The target is a hemerythrin-like domain-containing protein from unclassified Bacteroidota.

Target sequence: MAKTFIKWTNNLSVKIEELDNQHKKLFDIINELYGAFMENKHKEITKKILSELAEYTHTHFSLEEKYFMLYNYPSKEEHIKQHSEFINSVKDFLIEFERNPDALTFKLMTFIQKWINNHIQFTDKLYSDFLLSKGLN

Starting minibinder: QFNFNLIFSKMNLPFMEVYAEAAELNISIDPDDPDLEFWEDRLEMLEAILKVLKKRGGKKVKKLTKRLKRTKKTVEKIIARQ

Folding the sequences together gives this model.
């Protein structure tokens, strides 16, 4: 049976199905990245997964930011700032991985895991009641 | 199927810390999750890490060992409630 490094649990739900599905997809990509690193996969496989993480994170944040702008979410500026900081960090890591395939390190994996969990658990949960009041579900 | 003892014996200390942090996350978010198979796999992983850490010395290893023993005890309680 496949082992899961990070597992989706219902406590992480923001009660909006499309956003929950995207959070689950992010967890899948993170587990895939850890699996590739643990199994010492060829650098092109690991690079492809890291690029997939960066691309999908941007797509996911863009959807959240679209809703924040459409409905004028009161805390949108602070939330978008957190998104920008994470995207920039992942882009910097991807650039470093291109130059030095051994650059993917414990700090990168810990940063990604801690950031995504804290962001979903504490920051994304804050928008749940607000977006639900606007009719999203 | 992974052999956790083999996998973790080849990993350095920082990656074992990452797995410990992942275990704490799931406990922090939903300790009432009824997925017994997940919790049993988590317990197996923690036991394998602890087995490797007992063979290592150093201040960071002692701190991680103590943290993992607390996490293991919490996971055991979750399993027992099932």
């Amino acid at each position: 049976m496949a082992k899961t490094f990070i597992k989706w649990t219902n406590n992480l739900s923001v009660k909006i199905e499309e956003l929950d599905n995207q959070h689950k997809k992010l967890f899948d990509i993170i587990n895939e990245l850890y699996g590739a690193f643990m199994e010492n996969k060829h650098k092109e496989i690991t690079k492809k997964i890291l690029s997939e993480l960066a691309e999908y994170t941007h797509t996911h944040f863009s959807l959240e930011e679209k809703y924040f702008m459409l409905y004028n979410y009161p805390s949108k500026e602070e939330h978008i700032k957190q998104h920008s900081e994470f995207i920039n960090s992942v882009k910097d890591f991807l650039i470093e991985f291109e130059r030095n395939p051994d650059a993917l390190t414990f700090k990168l994996m810990t940063f990604i895991q801690k950031w995504i969990n804290n962001h979903i658990q504490f920051t994304d949960k804050l928008y749940s009641d607000f977006l639900l009041s606007k009719g999203l579900n | 199927q992974f052999n956790f003892n083999l996998i973790f014996s080849k990993m350095n200390l920082p990656f074992m810390e990452v797995y410990a942090e992942a275990a704490e996350l799931n406990i922090s978010i939903d300790p009432d999750d009824p997925d017994l198979e997940f919790w049993e796999d988590r317990l197996e992983m923690l036991e394998a890490i602890l087995k490797v850490l007992k063979k290592r010395g150093g201040k960071k290893v002692k701190k991680l060992t103590k943290r993992l023993k607390r996490t293991k005890k919490t996971v055991e309680k979750i399993i027992a409630r099932q």

All structures and binding effects described here are computed, not measured.

Following Asp41Glu, the complex shows impaired predicted binding. In the binder's second helix, Asp41 forms a salt bridge with target Lys3. Glutamate keeps the charge but adds a methylene, which may misplace the carboxylate. The variant has no reliable pose to confirm this, and the starting design stays.

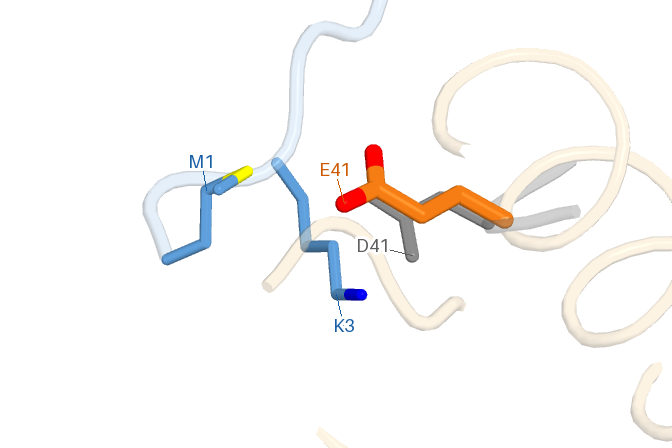
Asp41Glu overlaid on the earlier pose near target Met1 and Lys3, with the old side chain gray, the new one orange and target residues blue. Each close-up shows one of several predicted models, with close polar atoms joined by dashes; a bond that most other predictions lack is treated as absent in the text.

The Glu37Ile variant is predicted to underperform the best design so far. Glu37, also in the second helix, rests against target Met1. Isoleucine might seem a natural partner for methionine, but the complex can no longer be modelled with confidence. Perhaps a flexible, polar residue better suits this spot by the target's N-terminus.

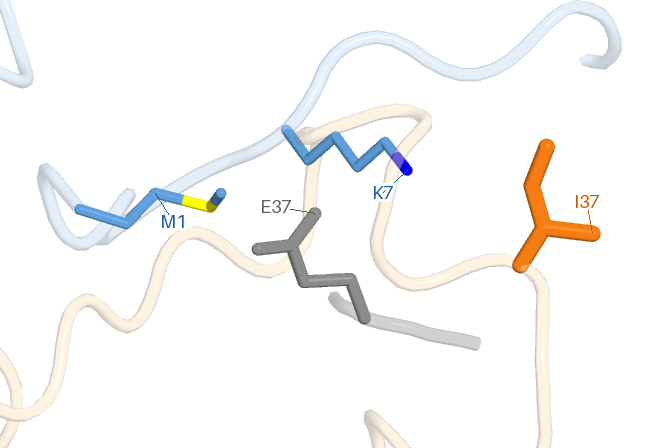
Glu37Ile overlaid on the earlier pose near target Met1 and Lys7.

Phe38His is classed as affinity-reducing in the predictions. From the binder's second helix, Phe38 lies against target Lys7, whose hydrocarbon stem can pack on an aromatic face. Histidine's smaller, more polar ring probably serves less well, though no dependable pose emerges.

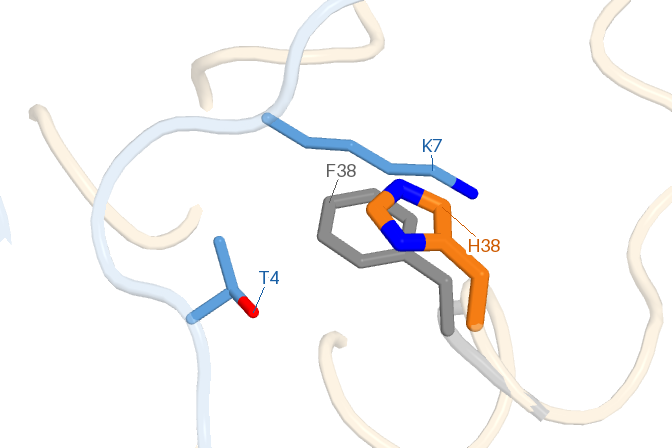
Phe38His overlaid on the earlier pose near target Thr4 and Lys7.

Our model estimates that Asn3Leu and Ile7Pro together greatly boost binding. Both lie in the binder's opening loop. Position 3 has no lasting target contact before or after, and proline gives up Ile7's contact with target Met38. The pose shifts: binder Asn26 gains a hydrogen bond to the backbone of target Lys7 and binder Asp33 meets target Thr9, while the binder's Val18 loses target Thr110 and its Asp41 loses the Lys3 salt bridge. A reshaped loop may permit a better seating, but neither substitution can be credited alone. Both are carried forward.

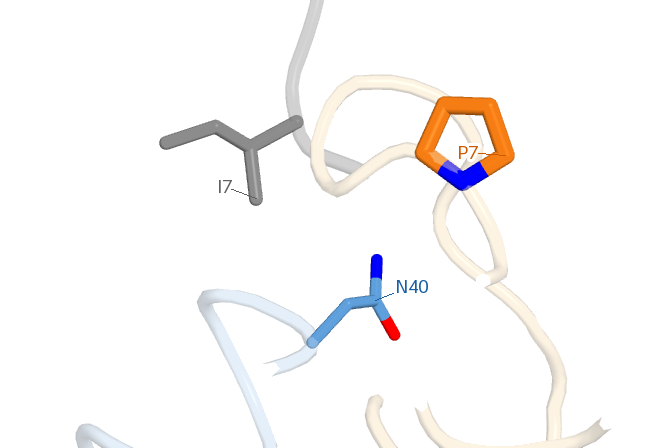
Ile7Pro near target Asn40, with the old binder overlaid on the new pose.

With Phe8Met, the complex shows improved predicted binding. Neither residue at this loop position steadily touches the target, so the effect seems indirect. Elsewhere, binder Lys10 gains a hydrogen bond to target Asn40, and binder Ala22 and Asn26 settle against target Ile6 and Lys7, respectively. Met8 is kept.

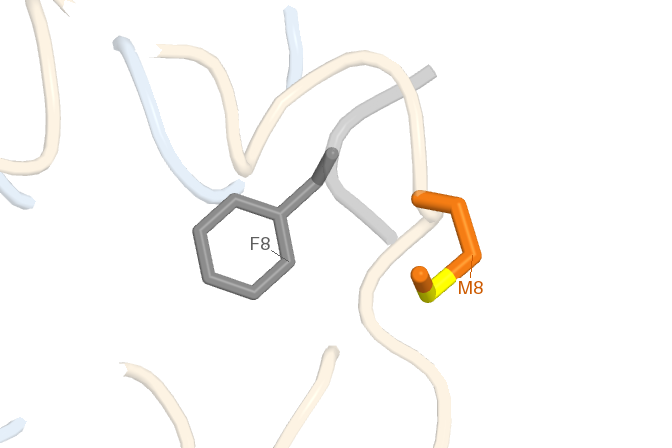
Phe8Met, with the old binder overlaid on the new pose and no target residue close enough to draw.

The candidate with Pro14Lys and Leu25His roughly parallels the best design so far in predicted binding. Both sit in the first helix, and position 14 touches target Phe106 either way. Leu25 packs against target Ile6, Gln113, Ile116 and Asn117; histidine loses both isoleucines but hydrogen-bonds to Gln113. A polar bond may offset lost hydrophobic packing, although the two substitutions could also mask each other. Neither is kept.

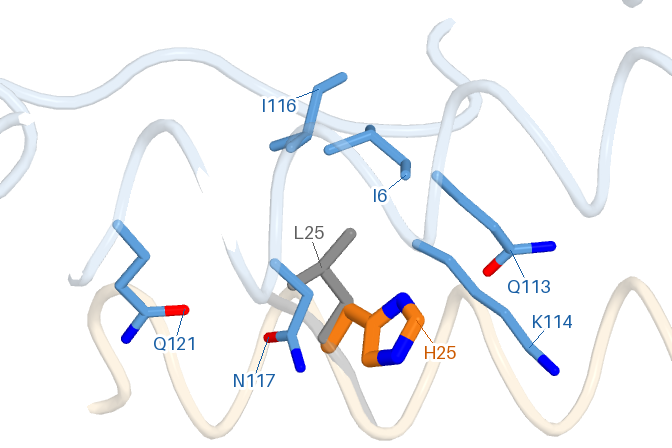
Leu25His among target Ile6, Gln113, Lys114, Ile116, Asn117 and Gln121.

Arg42Gln is predicted to be about affinity-neutral. Arg42 reaches from the second helix to hydrogen-bond with the backbone of target Phe5, whereas the shorter glutamine makes no lasting contact. Binder Asn26 picks up a bond to that backbone and binder Asp30 one to target Thr9, perhaps compensating for this and for lost packing at binder Val18 and Ala22. Arginine stays.

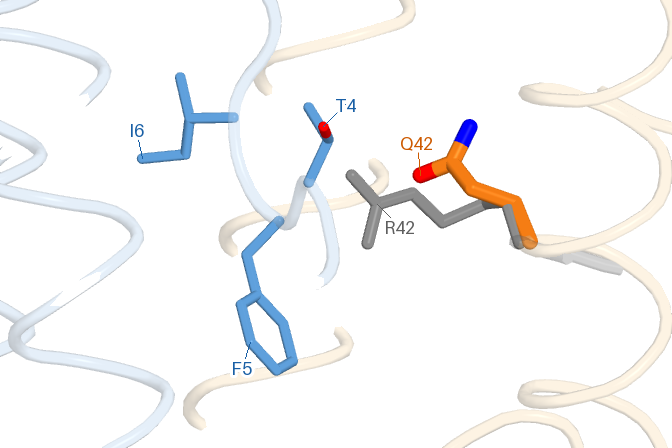
Arg42Gln beside target Thr4, Phe5 and Ile6.

Our model estimates that Phe38Tyr diminishes binding. Both rings pack against target Thr4 and Lys7, but the first helix changes its grip: binder Val18 loses target Met109 and Gln113, and binder Tyr19 loses target Phe5, although binder Glu21 gains a salt bridge to target Lys114. Together with the histidine result, this suggests that position 38 prefers a nonpolar ring.

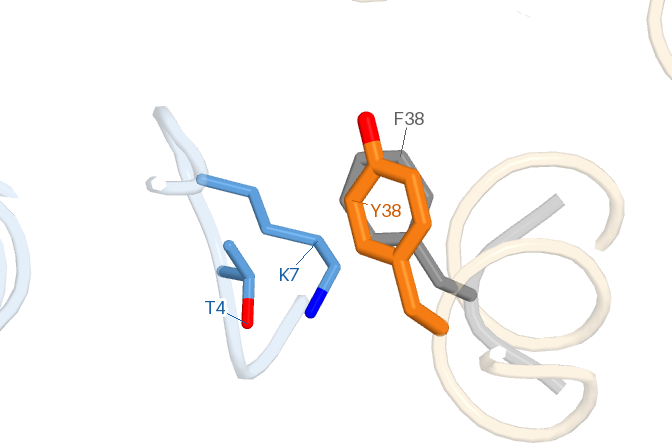
Phe38Tyr against target Thr4 and Lys7.

Following Phe15Gln, predicted binding is essentially unchanged. In the first helix, Phe15 nestles among the target's aromatic Tyr34, Phe37 and Phe106. Glutamine instead packs on target Phe37 and Met38 and hydrogen-bonds to the Phe37 backbone and Asn40, while binder Phe4 gains contacts and binder Lys10 loses its own bond to Asn40. The patch apparently accepts polar bonds at its rim in exchange for aromatic packing. Phe15 is retained.

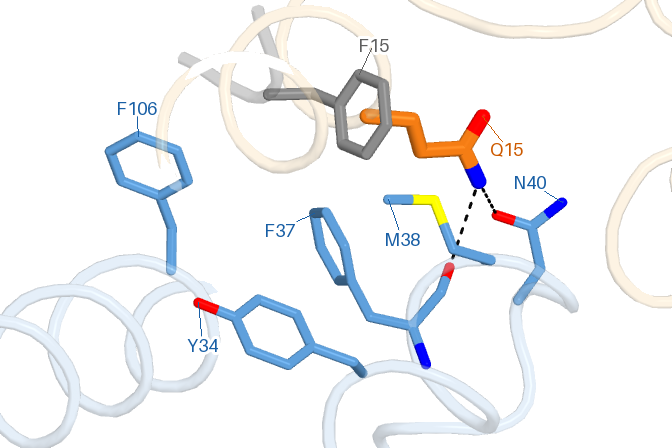
Phe15Gln among target Tyr34, Phe37, Met38, Asn40 and Phe106.

The Ile29Val and Asp33Arg candidate is predicted to fall far short of the best design so far, and it has no trustworthy pose. Ile29, ending the first helix, packs on target Thr9 and Leu12 and makes backbone hydrogen bonds with Asn11 and Gln121. Asp33, in the following loop, forms a salt bridge with target Lys7. Arginine would turn that attraction into repulsion, a plausible cause that this pair cannot isolate.

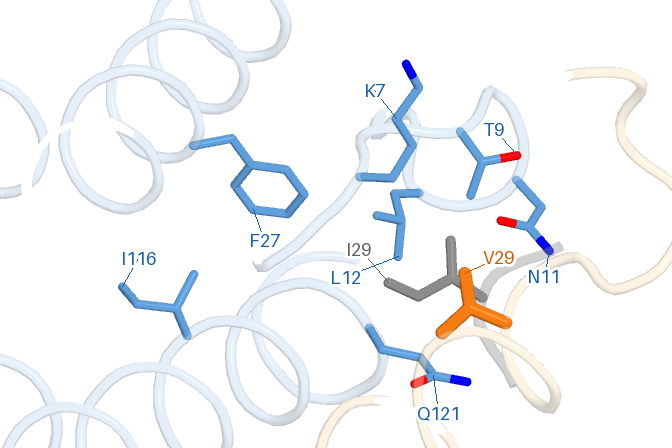
Ile29Val near target Lys7, Thr9, Asn11, Leu12 and Gln121.

The pairing of Asn26Leu and Phe38Gln is predicted to be strongly affinity-reducing. In the first helix, Asn26 packs on target Ile6 and Lys7 and hydrogen-bonds to the Lys7 backbone, which leucine's side chain cannot do. Glutamine removes the ring that lies against target Thr4 and Lys7. Either loss could matter, and no convincing pose remains to separate them.

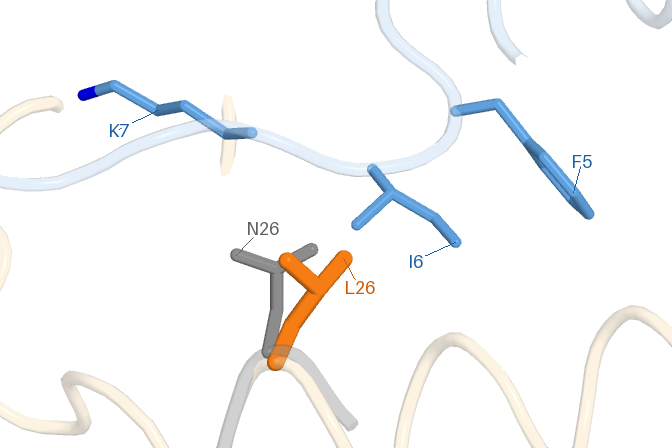
Asn26Leu overlaid on the earlier pose near target Phe5, Ile6 and Lys7.

Our model estimates that Leu25Phe with Ile29Val leaves binding about the same. The larger Phe25 gives up target Gln113 but extends to Leu12, Phe27 and Gln121. The smaller Val29 loses target Thr9 while keeping Leu12 and the backbone bond to Asn11. These neighbors may simply trade bulk, and neither is kept. Since Val29 is tolerated here, Asp33Arg becomes the likelier cause of the earlier drop.

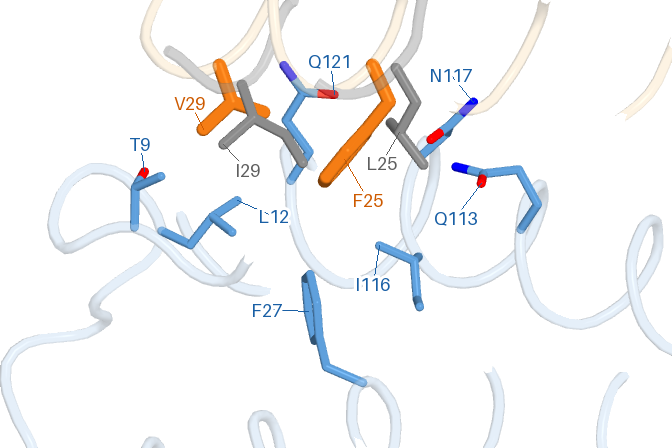
Leu25Phe and Ile29Val near target Thr9, Leu12, Phe27, Ile116 and Gln121.

After Ala22Gly, the complex shows severely impaired predicted binding. Ala22, in the first helix, fits against target Phe5 and Ile6, whereas glycine only grazes Phe5 and Gln113. Binder Asn26 also loses its packing on target Lys7, and binder Ile29 and Asp33 lose target Thr9. Removing one methyl group probably leaves a gap and loosens the helix, since glycine favors helices much less than alanine.

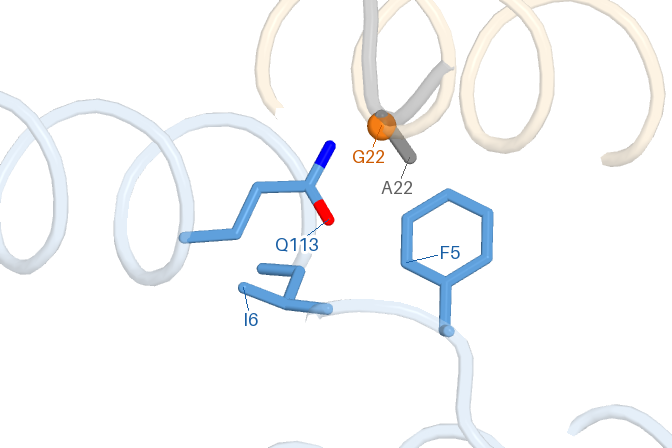
Ala22Gly beside target Phe5, Ile6 and Gln113.

The Leu25Val variant is predicted to underperform the best design so far. Valine retains only target Ile6, losing Gln113, Ile116 and Asn117, and binder Ile29 loses its backbone bond to target Gln121. The histidine and phenylalanine candidates both still touched Asn117 and held level, so position 25 appears to need enough length to reach that target helix.

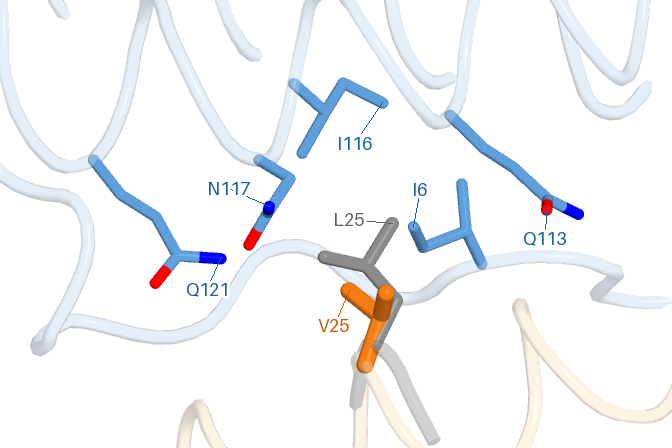
Leu25Val among target Ile6, Gln113, Ile116, Asn117 and Gln121.

Phe38Ile combined with Arg42Leu is predicted to be strongly affinity-reducing, and the binder cannot be placed with confidence. The second helix gives up both its ring against target Thr4 and Lys7 and its hydrogen bond to the target's Phe5 backbone. Because Arg42Gln was tolerated, suspicion falls on position 38, though leucine at 42 may do harm of its own.

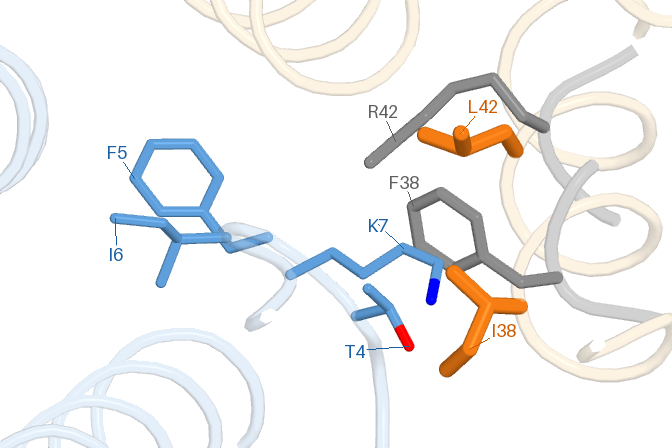
Phe38Ile and Arg42Leu overlaid on the earlier pose near target Thr4, Phe5, Ile6 and Lys7.

Our model estimates that Pro14Glu boosts binding. Both residues touch target Phe106, so the contacts do not explain the gain. Glutamate may suit the start of the first helix, where negative charge complements the helix dipole; lysine here, tested alongside Leu25His, brought no net gain. Glu14 is carried forward.

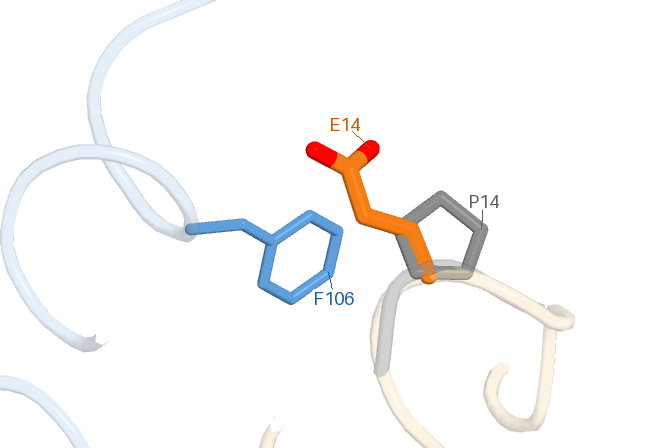
Pro14Glu beside target Phe106.

Following Glu47Lys, predicted binding is about unchanged. This second-helix position has no steady target contact with either charge, which probably explains its tolerance. Binder Asp30 gains a hydrogen bond to target Thr9, while binder Lys10 loses target Met38. The substitution is not kept.

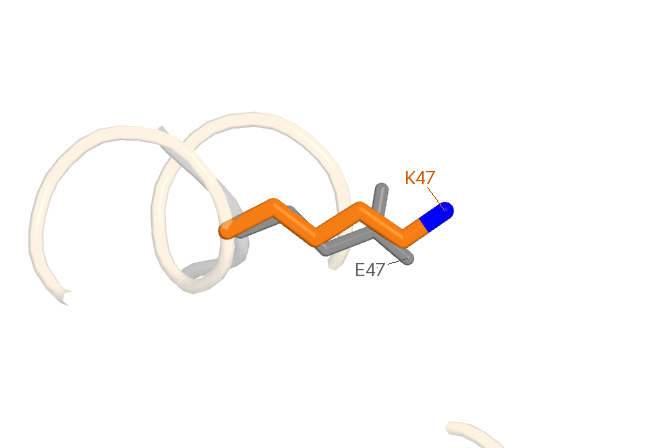
Glu47Lys, with no target residue close enough to draw.

The Ala48Lys variant roughly matches the best design so far in predicted binding. Neither side chain engages the target from this part of the second helix, and binder Lys10 again loses target Met38 at no evident cost. Alanine stays.

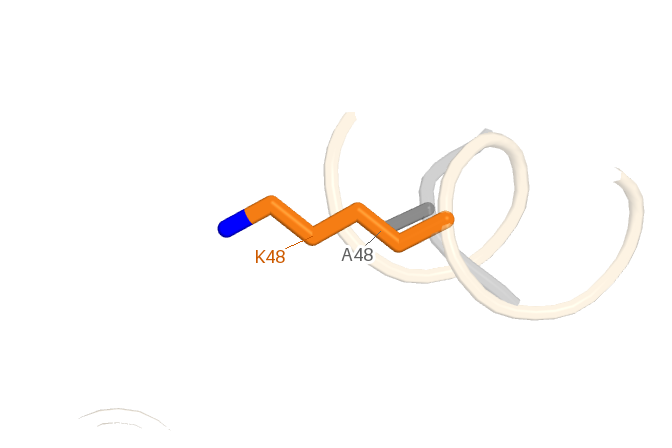
Ala48Lys, with no target residue close enough to draw.

Met8Tyr is predicted to be about affinity-neutral. Neither residue holds a contact with the target from this loop position. Since tyrosine does about as well as methionine, the earlier gain from Phe8Met is hard to ascribe simply to removing a ring. Met8 stays.

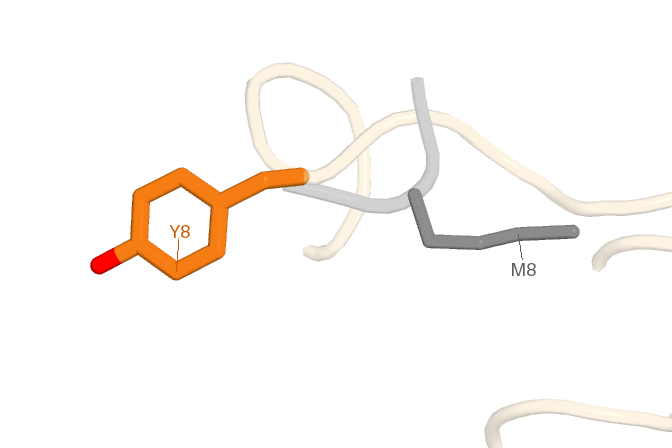
Met8Tyr, with no target residue close enough to draw.

The best design overall carries Asn3Leu, Ile7Pro, Phe8Met and Pro14Glu. It has a confidently modelled interface and is predicted to bind far better than the starting design.

Final sequence: QFLFNLPMSKMNLEFMEVYAEAAELNISIDPDDPDLEFWEDRLEMLEAILKVLKKRGGKKVKKLTKRLKRTKKTVEKIIARQ

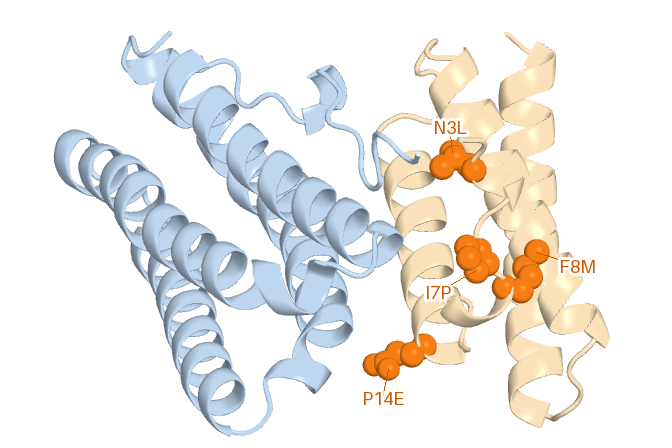
The final complex, with the target pale blue, the binder pale orange and the side chains that differ from the start as orange spheres.

For this target, the predictions favor a first helix that fits closely against target Phe5 and Ile6, with alanine at binder position 22 and a side chain of about leucine's reach at 25. Binder Val18, Tyr19 and Phe15 extend that packing toward target Tyr34, Phe37 and Phe106, although glutamine can stand in at 15, and glutamate is preferred to proline at 14. Binder Ile29 supplies hydrophobic contact with target Leu12.

Target Lys7 gathers the other key partners: binder Asn26 bonds to its backbone, the acidic Asp33 and Asp35 pair with its charge, and Phe38 lies against it. The predictions argue against glycine at binder position 22, valine at 25, any of the tested replacements for Phe38 and, less certainly, positive charge at 33 or loss of the amide at 26. In the starting pose, they also disfavor isoleucine at 37 and glutamate at 41. Positions 47 and 48 tolerate lysine, while the binder's opening loop can improve predicted binding even through residues that make no steady contact with the target.